# Redesigning a nanobody against a Lactobacillus SLAP domain protein

The starting nanobody covers a mixed surface on this Lactobacillus SLAP domain-containing protein: a patch of prolines and isoleucine, a stretch near the N-terminus, and a segment bearing valine and arginine. Nothing here is measured; all structures and outcomes are computed predictions.

Target: MKQKVKYLIVAALCAISFGPSSQLNSVHAASHSISKTIMHDAQAYSKEGKKVKGKYHAYSNVILDDQPIIIGTEPHAPYYKVKNKKQYLKANNIDGVKRKVNHNSYVYASSTRKAEPKVIKAGSTVTTYGGAYQFKNGLLYYRIGGPKKQYIKAQNLGAITGPVQKKLQ

Starting nanobody: QVQLQESGGGLVQPGGSLRLSCAASGTDVRLSLMGWYRQAPGKERELVASINGGGTTIYAESVEGRFTISRDNVKNTLYLQMNSLKPEDTAMYYCRDFFTESWGQGTQVTVSS

Backbone model:
């Protein structure tokens, strides 16, 4: 793992004033790099939150700045900068979101087929990657692992209220 | 499970100061990506400031130089120091943990003479 000790913090402060679309300003501490596995296909974005060229496939490794930042367009979300590139990847596709399991839950491969016979117990925590998927049965499911298809019914997870970012379409 | 409880809001005159606190449980404020949002009447909720596990901070342009986000690892608490307050800073302020997508209940800040 390579470690980068500093950015030019003074230059970053002097160059904070960008174009009209950004209302967020960043002060960079010294950065370090980390290798992480992408857990869900990830589109690259600019620091302004616009799609740019670059897609990273699930289950490949990527070298990132070790701490995510918030990129300043709605919806606000954490992103990792790809080391030495002007590309940002949503942290939800890498670290995922930790969610409480409220009801004993099966793990599904599809709307009609379980991935495993085992039950995830209520009270435990799972990590979900990417947004929810609407399966053929009309219910929402989160991906919880891979590379095998592993999904859990979203209705059995607690702690998250409000909109879930959808990847269905 | 994550609980976030804001406090420290109140009524203050223009030019005054307040410090908001967000007491957290079920998450480690030092290691998480956390932030403050605000929502003024009739407006959308907006990000005010964030701090990540490495100490990198981000501020909305409207508050930069006046507000400071910080944390206390011993108390597991996130802070927002608000100086040189203006009437346009009047809003409900919310704490957020981005890794769990959790919100606090909010604390009201009112800046008026």
């Amino acid at each position: 793992m390579k470690q980068k000790v500093k950015y030019l913090i003074v230059a970053a402060l002097c160059a904070i004033s960008f174009g009209p679309s950004s209302q967020l300003n960043s002060v960079h501490a010294a950065s370090h790099s980390i290798s992480k596995t992408i857990m869900h296909d990830a589109q690259a974005y600019s620091k302004e939150g616009k799609k740019v060229k670059g897609k990273y496939h699930a289950y490949s490794n990527v070298i990132l700045d070790d701490q995510p930042i918030i990129i300043g367009t709605e919806p606000h979300a954490p992103y990792y900068k790809v080391k030495n590139k002007k590309q940002y990847l949503k942290a939800n596709n890498i670290d995922g979101v930790k969610r409480k399991v409220n009801h004993n839950s099966y793990v599904y491969a599809s709307s009609t087929r379980k991935a495993e016979p085992k039950v995830i117990k209520a009270g435990s925590t799972v990590t979900t990657y990417g947004g929810a998927y609407q399966f053929k049965n009309g219910l929402l499911y989160y991906r919880i692992g891979g590379p095998k298809k592993q999904y859990i019914k979203a209705q059995n997870l607690g702690a998250i209220t409000g909109p879930v970012q959808k990847k269905l379409q | 499970q994550v609980q976030l409880q804001e406090s420290g809001g109140g009524l203050v005159q223009p030019g005054g100061s307040l410090r908001l606190s967000c007491a957290a449980s079920g998450t480690d404020v030092r290691l998480s990506l956390m932030g403050w949002y605000r929502q003024a009447p009739g407006k959308e909720r907006e990000l005010v400031a964030s701090i990540n596990g490495g100490g990198t901070t981000i501020y909305a342009e409207s508050v930069e130089g006046r507000f400071t986000i910080s944390r206390d690892n011993v108390k597991n608490t996130l802070y927002l120091q608000m100086n040189s307050l203006k009437p346009e800073d009047t809003a409900m302020y919310y704490c957020r943990d981005f890794f769990t997508e959790s919100w606090g209940q909010g604390t009201q800040v009112t800046v008026s003479s």

Numbering is sequential along each chain rather than by an antibody scheme. Mutated residues belong to the nanobody, and those they touch belong to the target. Each design is built from, and compared with, the incumbent, the best so far.

## L33K and T56V

L33 in CDR1 rests against target P68, I70 and P78, while T56 in CDR2 grazes V27, H28, A29 and I69. Is the L33K/T56V design predicted to bind more strongly or more weakly?

More weakly, and its placement is uncertain. Burying lysine's charge in a nonpolar patch may be costly.

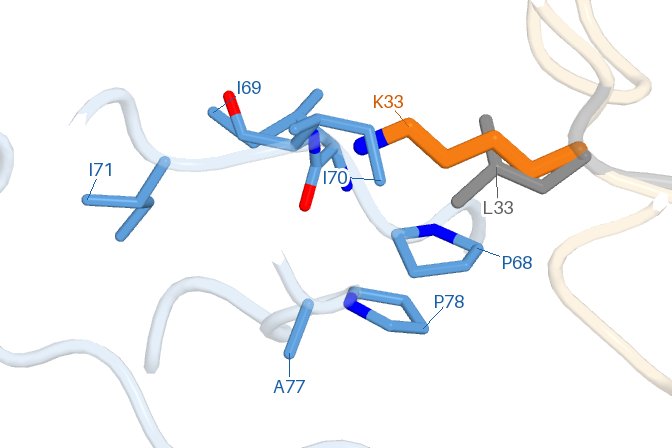
L33K, overlaid on the incumbent's pose, is shown near P68, I70 and P78, with the old side chain gray, the new one orange and target residues blue. Here and below, any dashes link polar atoms that lie close in one sampled model; the text follows the consensus of the predictions, so the two can differ.

## G53N and E101L

The backbone of G53 in CDR2 hydrogen-bonds to target Q67. E101 in CDR3 touches V97 and forms a salt bridge with R99. If only predicted gains are worth keeping, does G53N with E101L qualify?

It doesn't; predicted binding drops. No reliable pose emerges, so contacts cannot explain why.

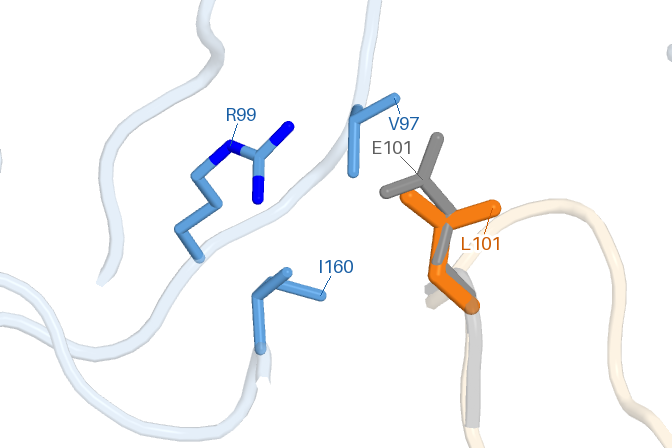
E101L is overlaid on the incumbent's pose near target V97, R99 and I160.

## L33F and T57D

L33 lies on the proline-rich patch, and T57 in CDR2 pairs backbones with target V27. Should we expect L33F and T57D to boost binding?

No, expect a decline, with the pose in doubt. Phenylalanine may be too bulky, or aspartate may suit the backbone pairing poorly.

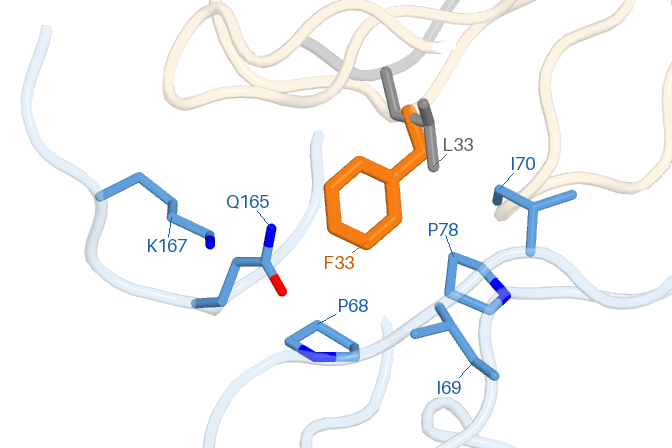
L33F is shown with target P68, I70 and P78.

## G54Y and F99G

G54 in CDR2 brushes target A29 and Q67, and F99 in CDR3 leans on P68. Are G54Y and F99G likely to harm binding?

Yes, harm is predicted, and the model cannot settle on a pose. Losing the ring at 99 could cost packing, while tyrosine could strain the glycine-rich turn.

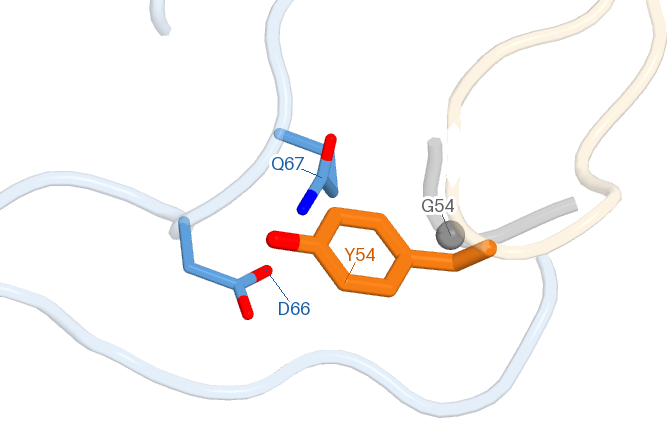
G54Y is overlaid on the incumbent's pose beside target D66 and Q67.

## G53S and I58K

G53 bonds to target Q67, and I58 in CDR2 nestles among L24, S26 and I70. Do G53S and I58K make a stronger or weaker predicted binder?

A weaker one, without a dependable pose. Lysine plausibly fits badly between leucine and isoleucine.

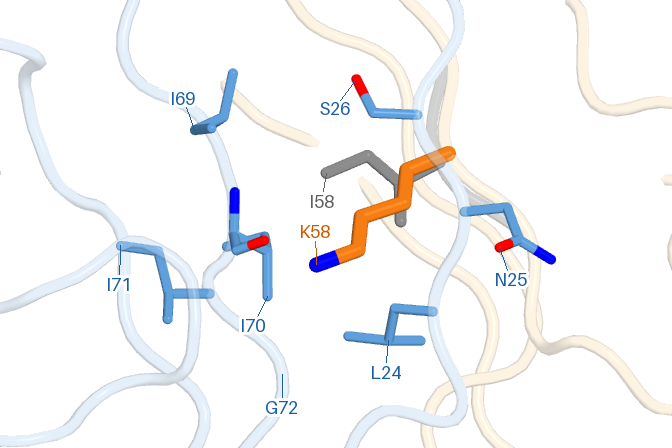
I58K is overlaid on the incumbent's pose among target L24, S26 and I70.

## I58K and E101G

I58K replaces that same hydrophobic contact, and E101G removes the side chain meeting target V97 and R99. Does this pair earn a place on predicted binding?

It doesn't; predicted binding falls and the docking is uncertain. Two losses sharing I58K cast suspicion on the lysine without isolating it.

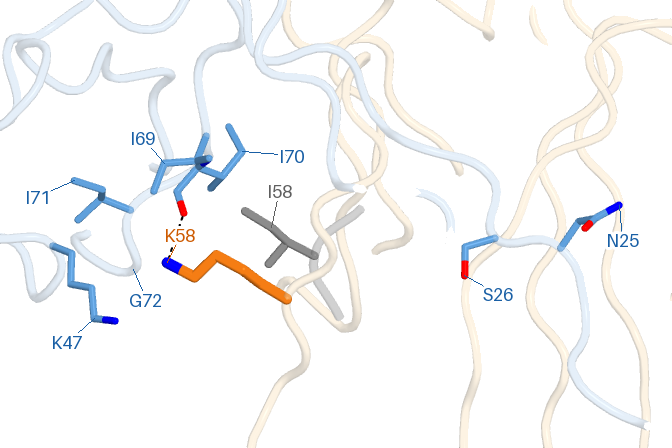
I58K is shown near target N25, S26 and I70.

## G53S and F98W

G53 meets target Q67, while F98 in CDR3 presses against I70 and P78. Should G53S with F98W raise predicted binding?

No, it declines, leaving no trustworthy pose. Tryptophan's larger ring may not fit, though serine could also contribute.

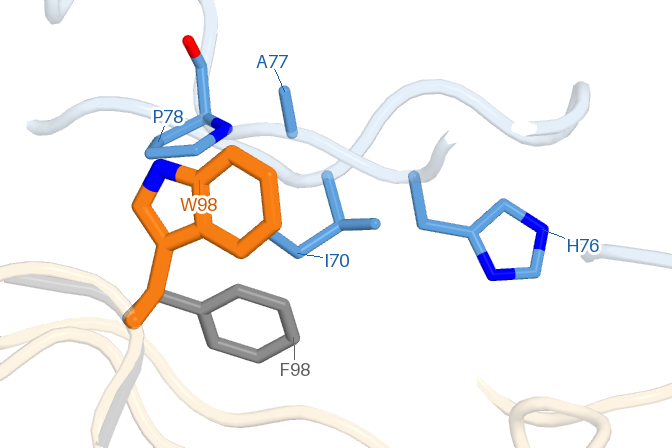
F98W is overlaid on the incumbent's pose near target I70, H76 and P78.

## L33R and F99W

L33 and F99 both contact target P68. Are L33R and F99W likely to hurt binding?

Yes, the prediction is worse and the placement unclear. Adding charge and bulk around one proline may overcrowd a nonpolar contact.

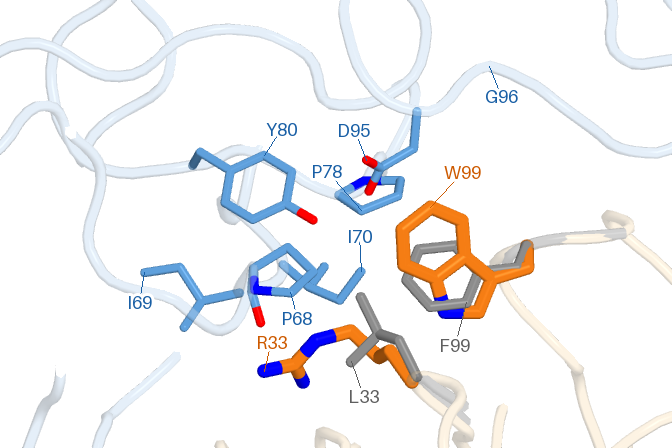
L33R and F99W are overlaid on the incumbent's pose around target P68, I70 and P78.

## T56S and T100N

T56 skims target V27 to A29 and I69, and T100 in CDR3 lightly contacts V97, K98 and I160. Is the T56S/T100N design modelled as stronger or weaker?

Weaker, with an unresolved pose. Such faint contacts explain little, although both mutations remove a methyl group.

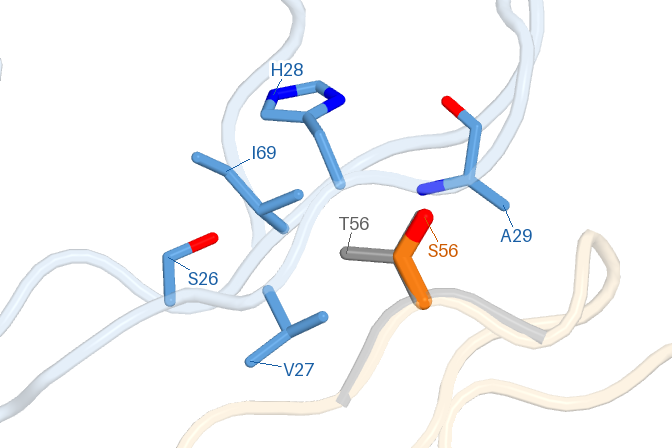
T56S is overlaid on the incumbent's pose near target V27, H28 and A29.

## L33H and G54Y

L33 sits on target P68, I70 and P78, and G54 just reaches A29 and Q67. Would L33H with G54Y make the cut for predicted gains?

No; computed binding goes down, and no convincing pose appears. Histidine may be too polar for the patch, or tyrosine too large for the turn.

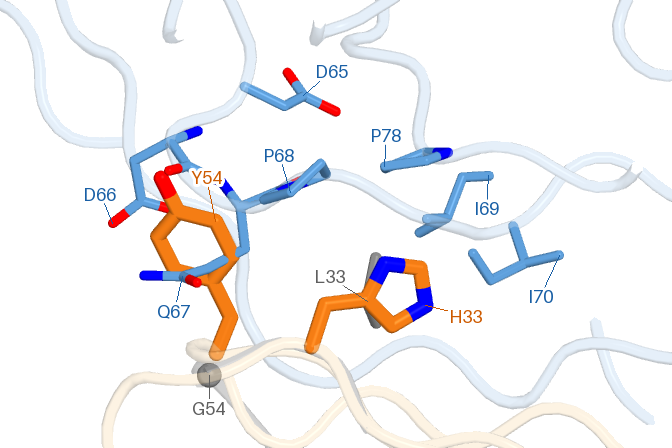
L33H and G54Y are overlaid on the incumbent's pose near target Q67, P68 and I70.

## G54D and F98I

G54 lies at the edge of target A29 and Q67, and F98 covers I70 and P78. Should we expect a boost from G54D and F98I?

No, expect a decline, with the docking unsettled. The turn may need glycine's flexibility, or the patch may prefer phenylalanine's flat ring.

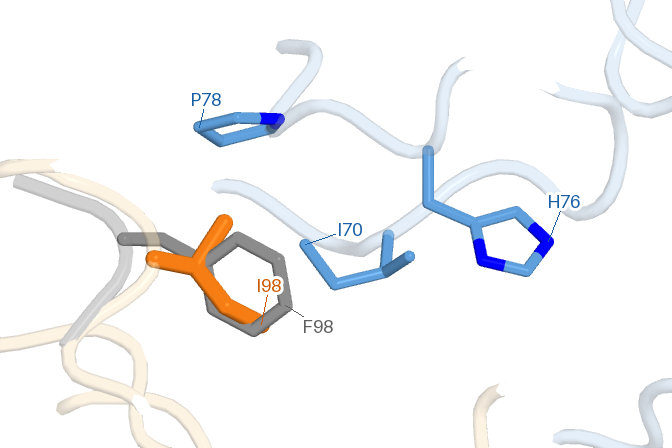
F98I is overlaid on the incumbent's pose beside target I70, H76 and P78.

## S50E and F99Y

S50 in CDR2 grazes target I70, and F99 touches P68. Are S50E and F99Y likely to be harmful?

Yes, predicted binding suffers and the pose is doubtful. Both add polarity beside nonpolar residues, which may be the cost.

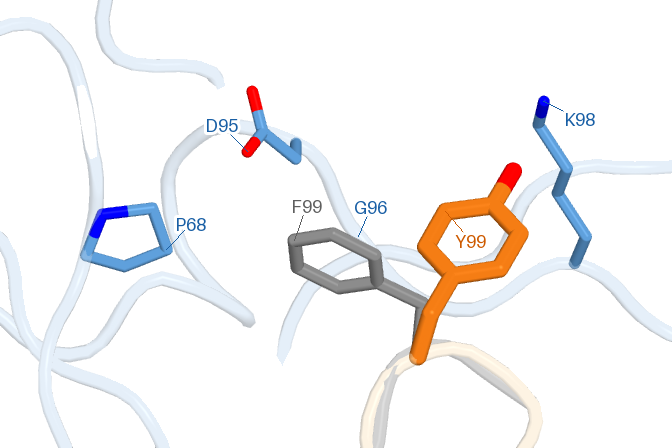
F99Y is overlaid on the incumbent's pose near target P68, D95 and K98.

## T100I and E101L

T100 only brushes target V97, K98 and I160, while E101 touches V97 and pairs with R99. Do T100I and E101L give a stronger or weaker predicted binder?

A far stronger one, which becomes the incumbent. The pose shifts. I100 lies against target K98, and L101 contacts V97, R99 and T161 while its backbone hydrogen-bonds to that of K98. Nanobody F99 gains contacts with A91 and D95.

Lysine and arginine have long hydrocarbon stems, and packing against these, together with backbone pairing, apparently outweighs the salt bridge. E101L lost alongside G53N, so its partner matters.

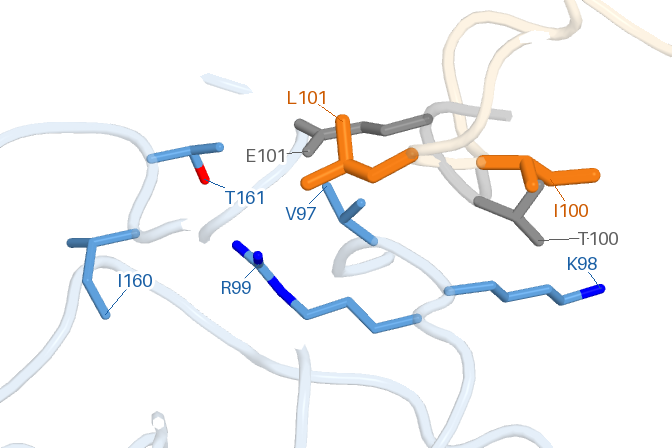
T100I and E101L are shown with target V97, K98, R99 and T161.

## G53N and T56L

In this incumbent, G53 bonds through its backbone to target Q67, and T56 has no lasting contact. Do G53N and T56L qualify as a predicted gain?

They do; predicted binding rises, and both are carried forward. N53 hydrogen-bonds to the backbone of target D66 and rests on Q67, while L56 reaches I9. Nanobody F98 gains H76, although L33 loses P68 and G54 loses a bond to Q67.

A polar side chain and a hydrophobic one each seem to find a matching partner. G53N's earlier loss suggests that its value depends on the surrounding design.

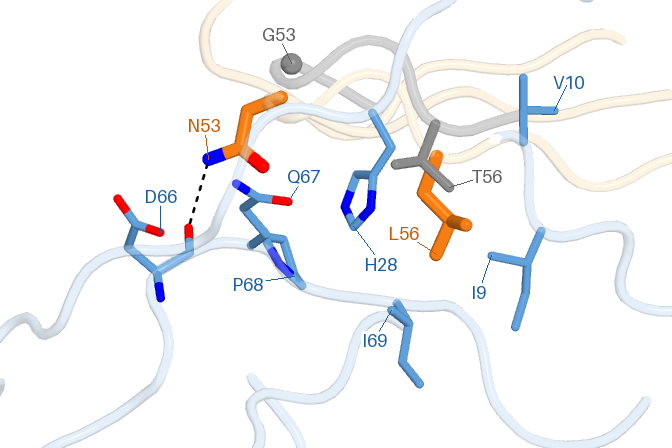
G53N and T56L are shown with target I9, D66 and Q67.

## L33V and Y59K

L33 now touches target I70 and P78, and Y59 in CDR2 skims K6 and L8. Should we expect L33V and Y59K to boost binding?

Yes, a boost is predicted, making this the incumbent. V33 contacts target P68 and I70, while K59 pairs backbones with L8 and lies against V10. Nanobody L47 gains a hydrogen bond to Y7, I58 trades Y7 for L8 and I9, and F99 leaves P68.

CDR2 seems to align better with the target's N-terminal strand. Valine, unlike the earlier replacements at 33, is compact and nonpolar, though neither mutation can be credited alone.

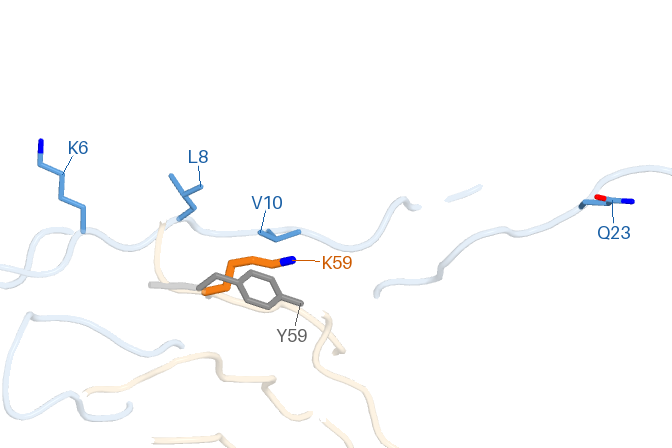
Y59K is shown beside target K6, L8 and V10.

## G55Y and F99W

G55 in CDR2 grazes target A12 and H28. F99 fits against P78, A91 and D95 and pairs backbones with K98. Are G55Y and F99W likely to harm binding?

Yes, a large loss is predicted, and the pose becomes unreliable. Tryptophan may overfill the site, or tyrosine may distort the turn.

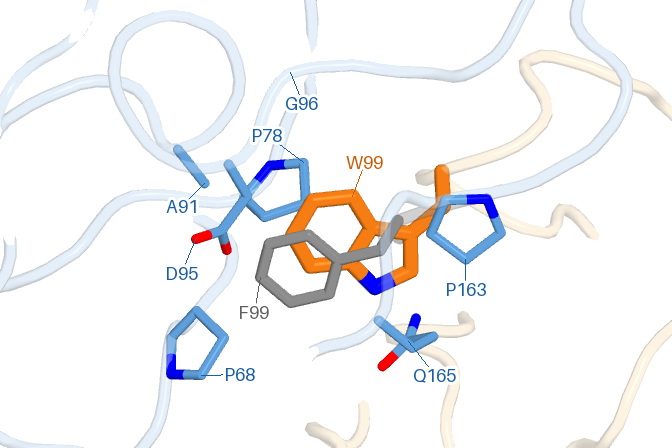
F99W is shown among target P78, A91 and D95.

## What the target wants

The best design carries L33V, G53N, T56L, Y59K, T100I and E101L. It is predicted to bind far better than the start, with a confidently modelled interface.

Final nanobody: QVQLQESGGGLVQPGGSLRLSCAASGTDVRLSVMGWYRQAPGKERELVASINNGGLTIKAESVEGRFTISRDNVKNTLYLQMNSLKPEDTAMYYCRDFFILSWGQGTQVTVSS

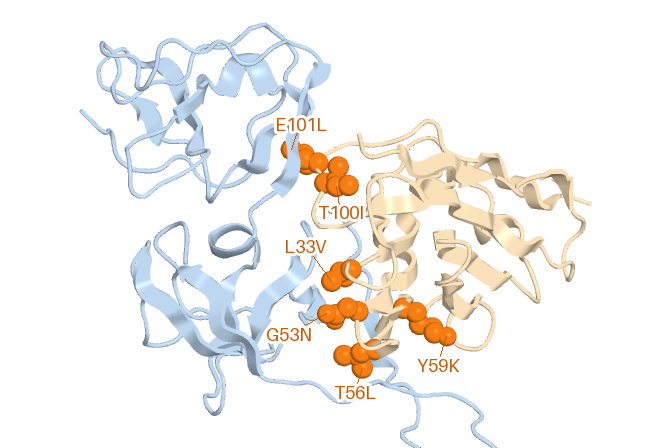
The final complex shows the target in pale blue, the nanobody in pale orange and the mutated side chains as orange spheres.

The predictions favor nonpolar cover for target P68, I70 and P78, supplied by a compact side chain at nanobody position 33, isoleucine at 58 and phenylalanines at 98 and 99. They favor aliphatic residues at 100 and 101 against target K98 and R99, with backbone bonds from 99 and 101 to K98.

Along the target's N-terminal strand, they favor backbone pairing from nanobody T57, K59 and E61 to V10, L8 and K6, with leucine at 56 against I9. Asparagines at 52 and 53 supply hydrogen bonds to the backbone of target P68 and D66.

They argue against charge or rings at 33, lysine at 58, and replacing the glycines at 54 and 55 or either phenylalanine. Because every mutation is tested with a partner, these preferences remain inferences.